Side-chain swaps in a minibinder against a Streptomyces DUF551 protein

The target is a DUF551 domain-containing protein from Streptomyces, and the sequence used may be just one domain of it. Its binding site spans strands, a helical stretch and neighboring loops, with aromatic side chains set among polar and acidic ones.

Target sequence: MDTEAKSYPLPDGRDIGEAVDSALKASHAADLRLGRVMAVVTAAAVRDVLTDCDHDAPFDAEWVEVTETGDGSLFATGWYWSASGERTAFEDVIGDPANKVFDINEWTPHLDETNREVWQPISERLPDDSDGRAMWRINLAAAAALPLA

Starting binder, 83 residues: MKLTDFEIRYTPYKLAKIARKYSSVENPQFHPGFVREVSRVIRQFFPAVTPEEMAEALRELGESGDPEAAAARIVAELLARHQ

The two are predicted to dock like this:
């Protein structure tokens, strides 16, 4: 009976390359799926904020405005846009409870560089803000329609 | 990076919410979930934050009996240093 020699040999480079490629593809697919889920949830959150969770209430939001923040994630600015292009502050519609608007940002920071190919095609670029940060508006109907699987 | 008025109001709100989420945890500044959530919010708006500033923010928020006041002080100091 031999004691195990302590050796940490590197397996064949081709096998390692294939394992790395497979793991990276799985990771990327998970990032994209998270992006789709978070976009769907963001659209629902906007509706819930504007309607106070009344699914029968009318609302006119077509787009939610976001900015790219310092860690590359999206952050809802507190504004939305109608189909006609009117820009409205959430707080002007719902009044007092700013914290309901803040809660949209439980979801938007999960939209980031790792899943840009999910959210960017359903978004329109807006002029940069005064500090030069990238600004977008996300189409809510397109976000709501994304596949969860 | 210059924060908007909305972001300045949001940041202490979210930090306080995180602190309250961990209010039953002893010494939350050492809890991996607390550290991850607080660090993410701070780096989102203060990407140049130093390790020393982050450690102090975690300590102050985790030890505070008044999370709203602690969060406001943390954000005010970070704004003063980074904006």
């Amino acid at each position: 009976m031999d004691t195990e020699a302590k050796s940490y040999p590197l397996p064949d480079g081709r096998d390692i390359g294939e394992a790395v490629d497979s793991a990276l593809k799985a990771s990327h697919a998970a990032d994209l799926r998270l992006g789709r889920v978070m976009a769907v949830v963001t659209a629902a959150a906007v509706r819930d904020v504007l309607t106070d969770c009344d699914h029968d209430a009318p609302f006119d939001a077509e787009w939610v405005e976001v900015t790219e923040t310092g860690d590359g994630s999206l952050f809802a600015t507190g504004w939305y846009w109608s189909a006609s292009g009117e820009r409205t502050a959430f707080e002007d519609v719902i009044g007092d409870p700013a914290n309901k608007v803040f809660d949209i940002n439980e979801w938007t920071p999960h939209l980031d560089e790792t899943n840009r190919e999910v959210w960017q095609p359903i978004s329109e670029r807006l002029p940069d803000d005064s500090d030069g940060r990238a600004m977008w508006r996300i189409n809510l109907a397109a976000a709501a329609a994304l596949p969860l699987a | 990076m210059k924060l908007t008025d909305f972001e300045i109001r949001y940041t202490p709100y979210k930090l306080a919410k995180i602190a309250r989420k961990y209010s039953s945890v002893e010494n939350p500044q050492f809890h991996p979930g607390f550290v991850r959530e607080v660090s993410r919010v701070i780096r989102q708006f203060f990407p140049a934050v130093t390790p020393e500033e982050m450690a102090e923010a975690l300590r102050e928020l985790g030890e505070s009996g008044d999370p709203e006041a602690a969060a406001a002080r943390i954000v005010a100091e970070l704004l003063a240093r980074h904006q």

Structures and outcomes here are all computed, so every statement about binding is a prediction from a modeled interface rather than a measurement.

The binder's first helix lies against target Phe75 and Phe102 and forms salt bridges with Glu91, Asp103, Glu106 and Arg133. Its second helix meets the target's Thr69 to Phe75 segment and Pro109, while its N-terminal loop reaches target Asp131 and Arg133. Each mutant is made from, and compared with, the best design so far, called the incumbent.

We begin with binder Gln29 to Arg, which is predicted to leave binding about the same. Neither side chain makes steady contact with the target from this loop, so the added charge has no evident partner. The starting design remains the incumbent.

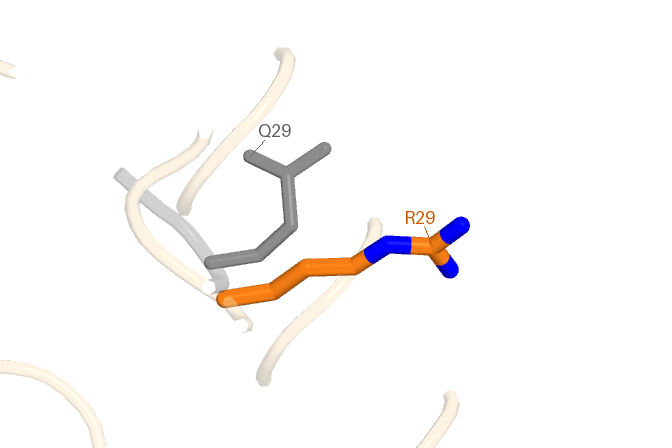
Gln29 to Arg, with the old side chain gray and the new one orange; target residues, blue in the close-ups, are too distant to be drawn here. Each close-up shows one of several predicted models, with close polar atoms joined by dashes; some don't hold up in repeat predictions, and the text doesn't count them.

Swapping binder Arg40 to His, in the second helix, also makes little predicted difference. Arginine rests against target Pro109 and hydrogen-bonds to its backbone. Histidine still touches the proline but bonds instead to target Asp71 and Ser73, while binder Lys2 and Gln44 lose packing against target Asp131 and Asp71, respectively. Gains and losses appear to cancel, and Arg40 stays.

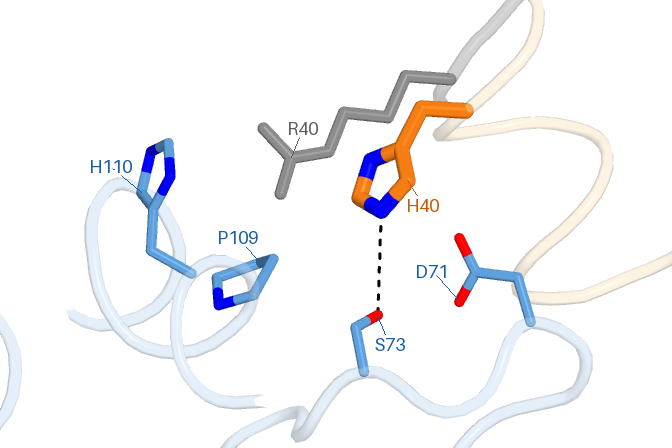
Arg40 to His, with target Asp71, Ser73, Pro109 and His110.

Binder Tyr10 to Arg is predicted to impair binding severely. From the first helix, tyrosine lies against target Phe75, Phe102 and Asn105. The mutant cannot be placed reliably on the target, so its contacts are unknown. A plausible cost is partly burying a long, charged side chain in a largely aromatic patch.

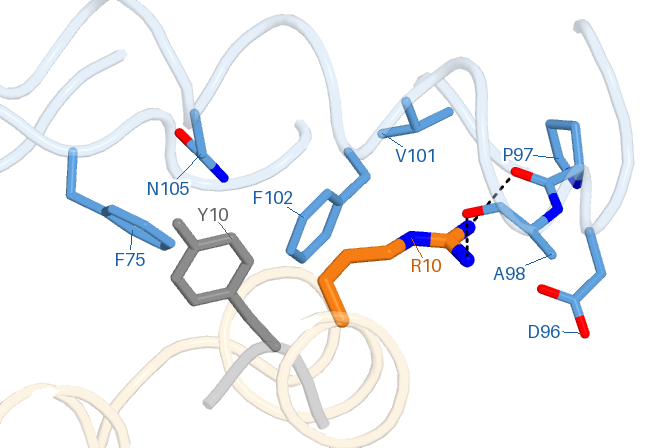
Tyr10 to Arg, with target Phe75, Phe102 and Asn105 among the surrounding residues.

With binder Glu7 to Gln, predicted binding falls sharply. This first-helix glutamate touches target Phe75 and forms a salt bridge with target Arg133. Glutamine has nearly the same shape but no charge, and the mutant's binding geometry is uncertain. So small a chemical change points to the charge as the important feature.

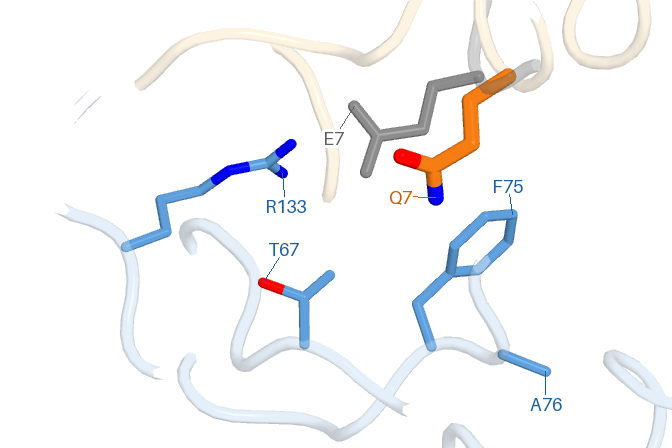
Glu7 to Gln, laid onto the incumbent's pose, with target Thr67, Phe75, Ala76 and Arg133.

Further along that helix, binder Arg9 to His is predicted to impair binding greatly. Arginine makes a salt bridge with target Glu91. Histidine is shorter and mostly uncharged at neutral pH, so it probably cannot sustain that pairing, though no dependable complex emerges to show it.

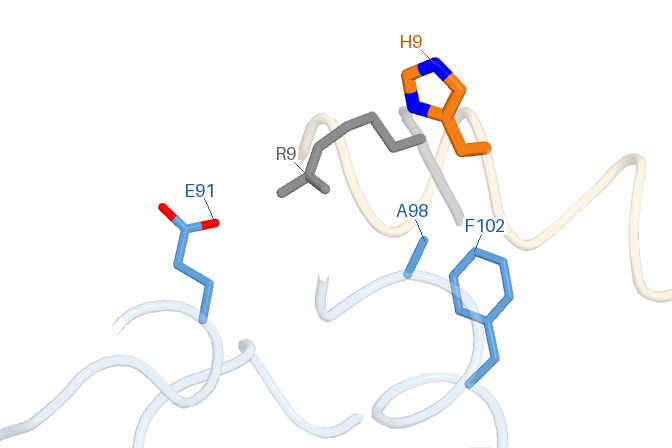
Arg9 to His, with target Glu91, Ala98 and Phe102.

Binder Arg9 to Leu likewise brings a large predicted loss. Leucine has no charge to offer target Glu91, and the mutant's placement is again unresolved. An aromatic and an aliphatic replacement fare alike, suggesting that this position needs arginine's charge, its reach, or both.

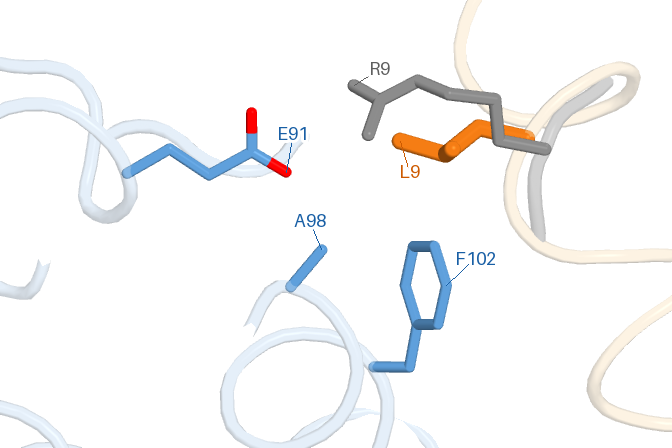
Arg9 to Leu, laid onto the incumbent's pose, with target Glu91, Ala98 and Phe102.

In the binder's N-terminal loop, Thr4 to Asp is predicted to impair binding heavily. Threonine only grazes target Arg133, and the mutant has no trustworthy bound arrangement. Those contacts do not explain the loss. Aspartate might pair with that arginine, but it might also be repelled by nearby target Asp131.

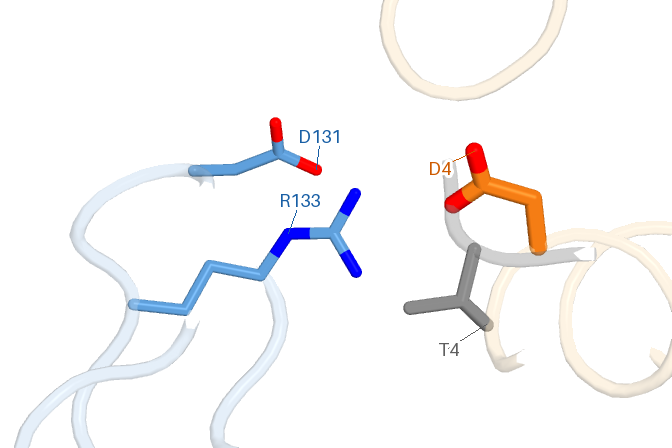
Thr4 to Asp, with target Asp131 and Arg133.

Changing binder Met1 to Arg is predicted to weaken binding drastically. At the tip of the same loop, methionine nestles against target Thr69 and Arg133. Where the mutant would sit is unclear. Arginine may fit this space poorly, and it would bring a positive charge close to another.

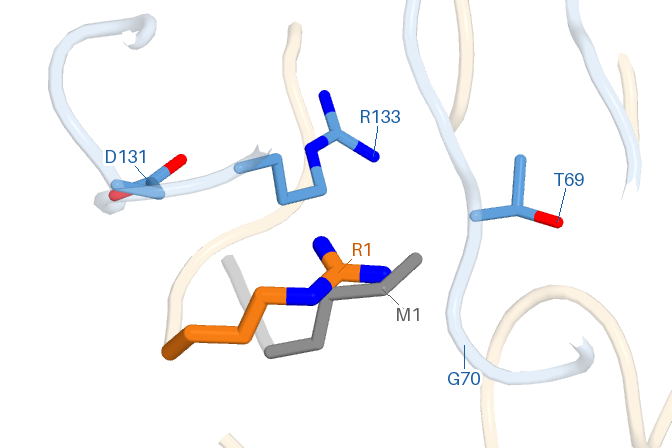
Met1 to Arg, with target Thr69, Gly70, Asp131 and Arg133.

For binder Met1 to Phe, the prediction is also much weaker binding. The ring keeps contact with target Arg133 and touches Gly70 and Asp131, but loses Thr69. New contacts need not be useful ones. Since this neutral replacement also suffers, charge cannot be the whole story, and methionine's slim, flexible, nonpolar chain may simply fit best. The starting design is still the incumbent.

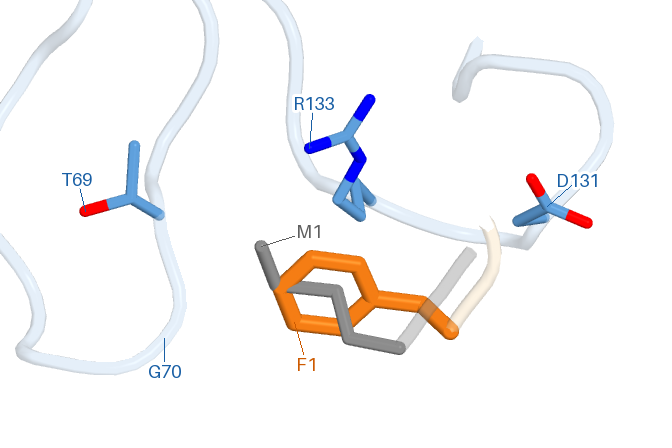
Met1 to Phe, with target Thr69, Gly70, Asp131 and Arg133.

Back in the first helix, binder Tyr13 to Arg is predicted to impair binding. Tyrosine lies against target Asn99 and Phe102 and hydrogen-bonds to Asp103. Arginine keeps Phe102 and bonds to Asn99, but makes no salt bridge with Asp103 despite its charge. Other contacts shift too: binder Lys2 moves its backbone hydrogen bond from target Asp131 to Arg133, and binder Phe6 leaves target Gly78. Tyrosine probably suits this spot because its ring packs while holding the hydroxyl toward the acid.

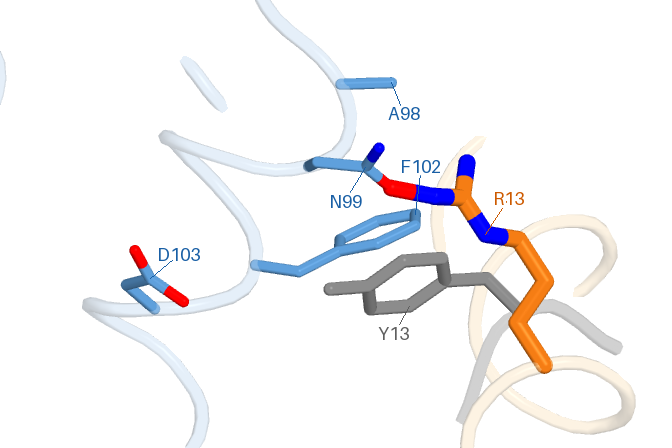
Tyr13 to Arg, with target Ala98, Asn99, Phe102 and Asp103.

Binder Glu7 to Leu carries a steep predicted penalty. Leucine could in principle cover target Phe75, but it cannot form the salt bridge with target Arg133, and no convincing complex results. Together with the glutamine mutant, this argues that neither polarity nor hydrophobic bulk substitutes for the negative charge.

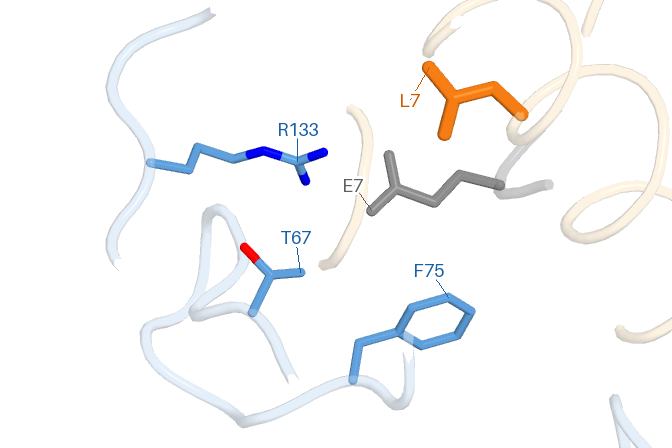
Glu7 to Leu, laid onto the incumbent's pose, with target Thr67, Phe75 and Arg133.

In the second helix, binder Gln44 to Met is predicted to improve binding. Glutamine touches target Thr69 and Asp71 and hydrogen-bonds to Ser73. Methionine gives up Asp71 and Ser73, keeps Thr69 and the backbone hydrogen bond to Gly70, and reaches target Phe75 and Pro109. Covering those nonpolar rings with a flexible chain seems worth more than the lost polar bond. This mutant becomes the incumbent.

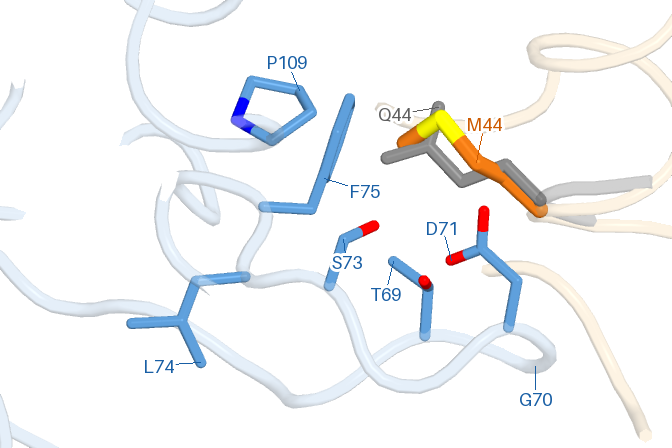
Gln44 to Met, with target Thr69, Gly70, Asp71, Ser73, Phe75 and Pro109.

On that background, binder Tyr10 to Asn is predicted to improve binding further. Asparagine still touches target Phe75 and Phe102, and it hydrogen-bonds to target Asn105, which tyrosine only leaned against. Nearby, binder Arg9 gains packing with target Phe102, and binder Tyr13 with target Asp103. There are losses too, including the salt bridge from binder Lys17 to target Glu106 and the contact of binder Phe6 with target Phe75. The small, neutral amide may satisfy Asn105 while letting the helix settle closer, which bulky arginine would be unlikely to allow. The incumbent now carries Asn10 and Met44.

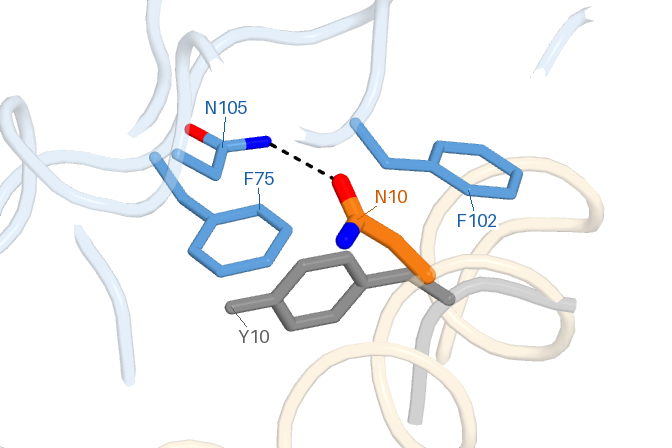
Tyr10 to Asn, with target Phe75, Phe102 and Asn105.

Binder Phe6 to Val is predicted to impair binding profoundly. Early in the first helix, the phenyl ring sits against target Thr77, Gly78, Val101 and Phe102. The mutant finds no reliable seat on the target. Valine is hydrophobic too, but probably too short to fill that space, and it is less comfortable in a helix.

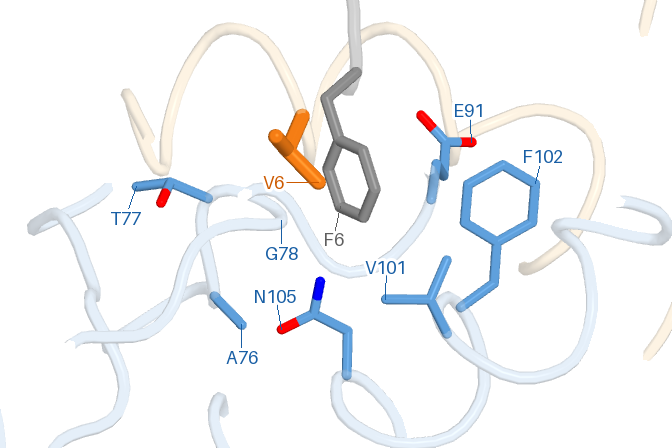
Phe6 to Val, laid onto the incumbent's pose, with target Thr77, Gly78, Val101 and Phe102 among the nearby residues.

Predicted binding drops a long way with binder Met44 to Leu. Methionine spans target Thr69, Phe75 and Pro109, whereas the leucine mutant's position remains in doubt. Glutamine and methionine both have long, slender chains, while leucine forks sooner and ends shorter. Shape therefore seems to matter here along with hydrophobicity, and Met44 stays.

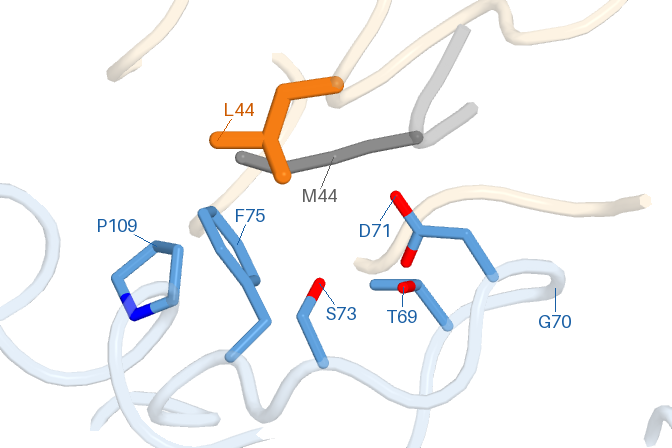
Met44 to Leu, with target Thr69, Gly70, Asp71, Ser73, Phe75 and Pro109.

Binder Arg9 to His, now made in the incumbent with Asn10 and Met44, is again predicted to impair binding severely. Here arginine both pairs with target Glu91 and touches target Phe102. With histidine, the complex is once more poorly defined, so the gains elsewhere do not appear to make this arginine dispensable.

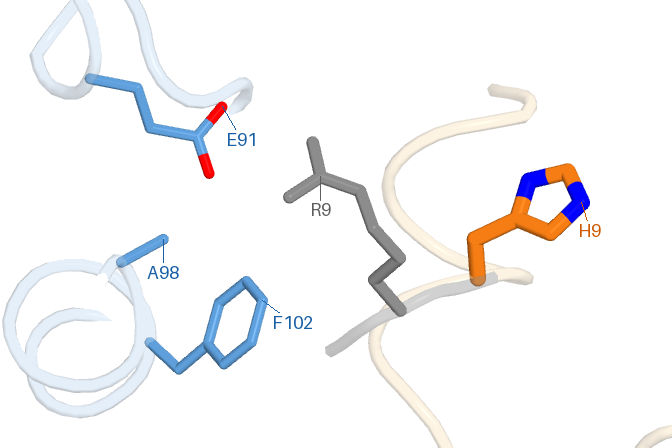
Arg9 to His, laid onto the incumbent's pose, with target Glu91, Ala98 and Phe102.

Swapping binder Asn10 to Val leads to a major predicted loss of binding. Valine cannot make asparagine's side-chain hydrogen bond to target Asn105, and the mutant gives no credible arrangement to inspect. Tyrosine is tolerated without that bond, but offers target Phe75 and Phe102 a broad ring. Valine supplies neither feature, which may explain why being small is not enough.

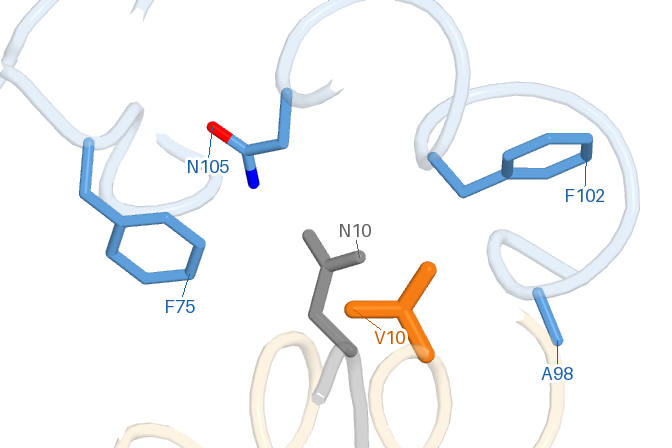
Asn10 to Val, with target Phe75, Ala98, Phe102 and Asn105.

The best design overall carries two swaps, Tyr10 to Asn and Gln44 to Met. It is predicted to bind far better than the starting design, and its interface is modeled with confidence.

Final binder sequence: MKLTDFEIRNTPYKLAKIARKYSSVENPQFHPGFVREVSRVIRMFFPAVTPEEMAEALRELGESGDPEAAAARIVAELLARHQ

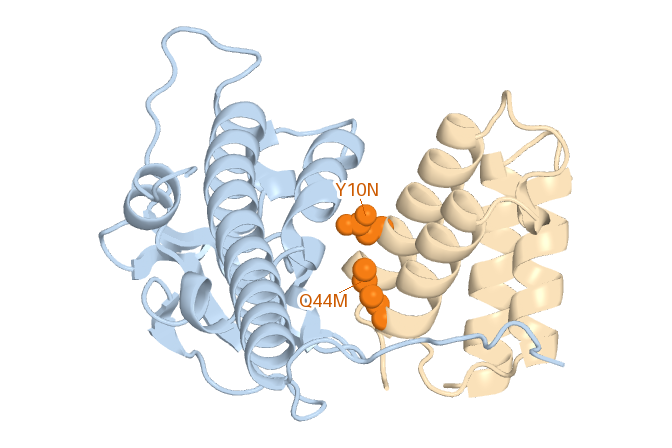
The final complex, with the target pale blue, the binder pale orange and the changed side chains, Asn10 and Met44, as orange spheres.

The predictions favor a binder that covers target Phe75 and Phe102 with well-fitted side chains. That means a large aromatic at binder position 6, a small amide at 10 to bond with target Asn105, and tyrosine at 13 to join ring packing with a hydrogen bond to target Asp103. Slender, flexible methionine is preferred at binder position 44, between target Thr69, Phe75 and Pro109, and at position 1, beside target Thr69 and Arg133.

Around this core, the predictions favor matched charges, with binder Glu7 facing target Arg133 and binder Arg9 facing target Glu91. Binder Lys14, Lys17 and Arg40 also pair with target acids in the final model, although the lysines are untested and histidine serves about as well at 40 in the starting design. The predictions disfavor removing the charge at binder position 7 or 9, arginine at 1, 10 or 13, phenylalanine at 1, aspartate at 4, and branched aliphatic replacements at 6, 10 or 44.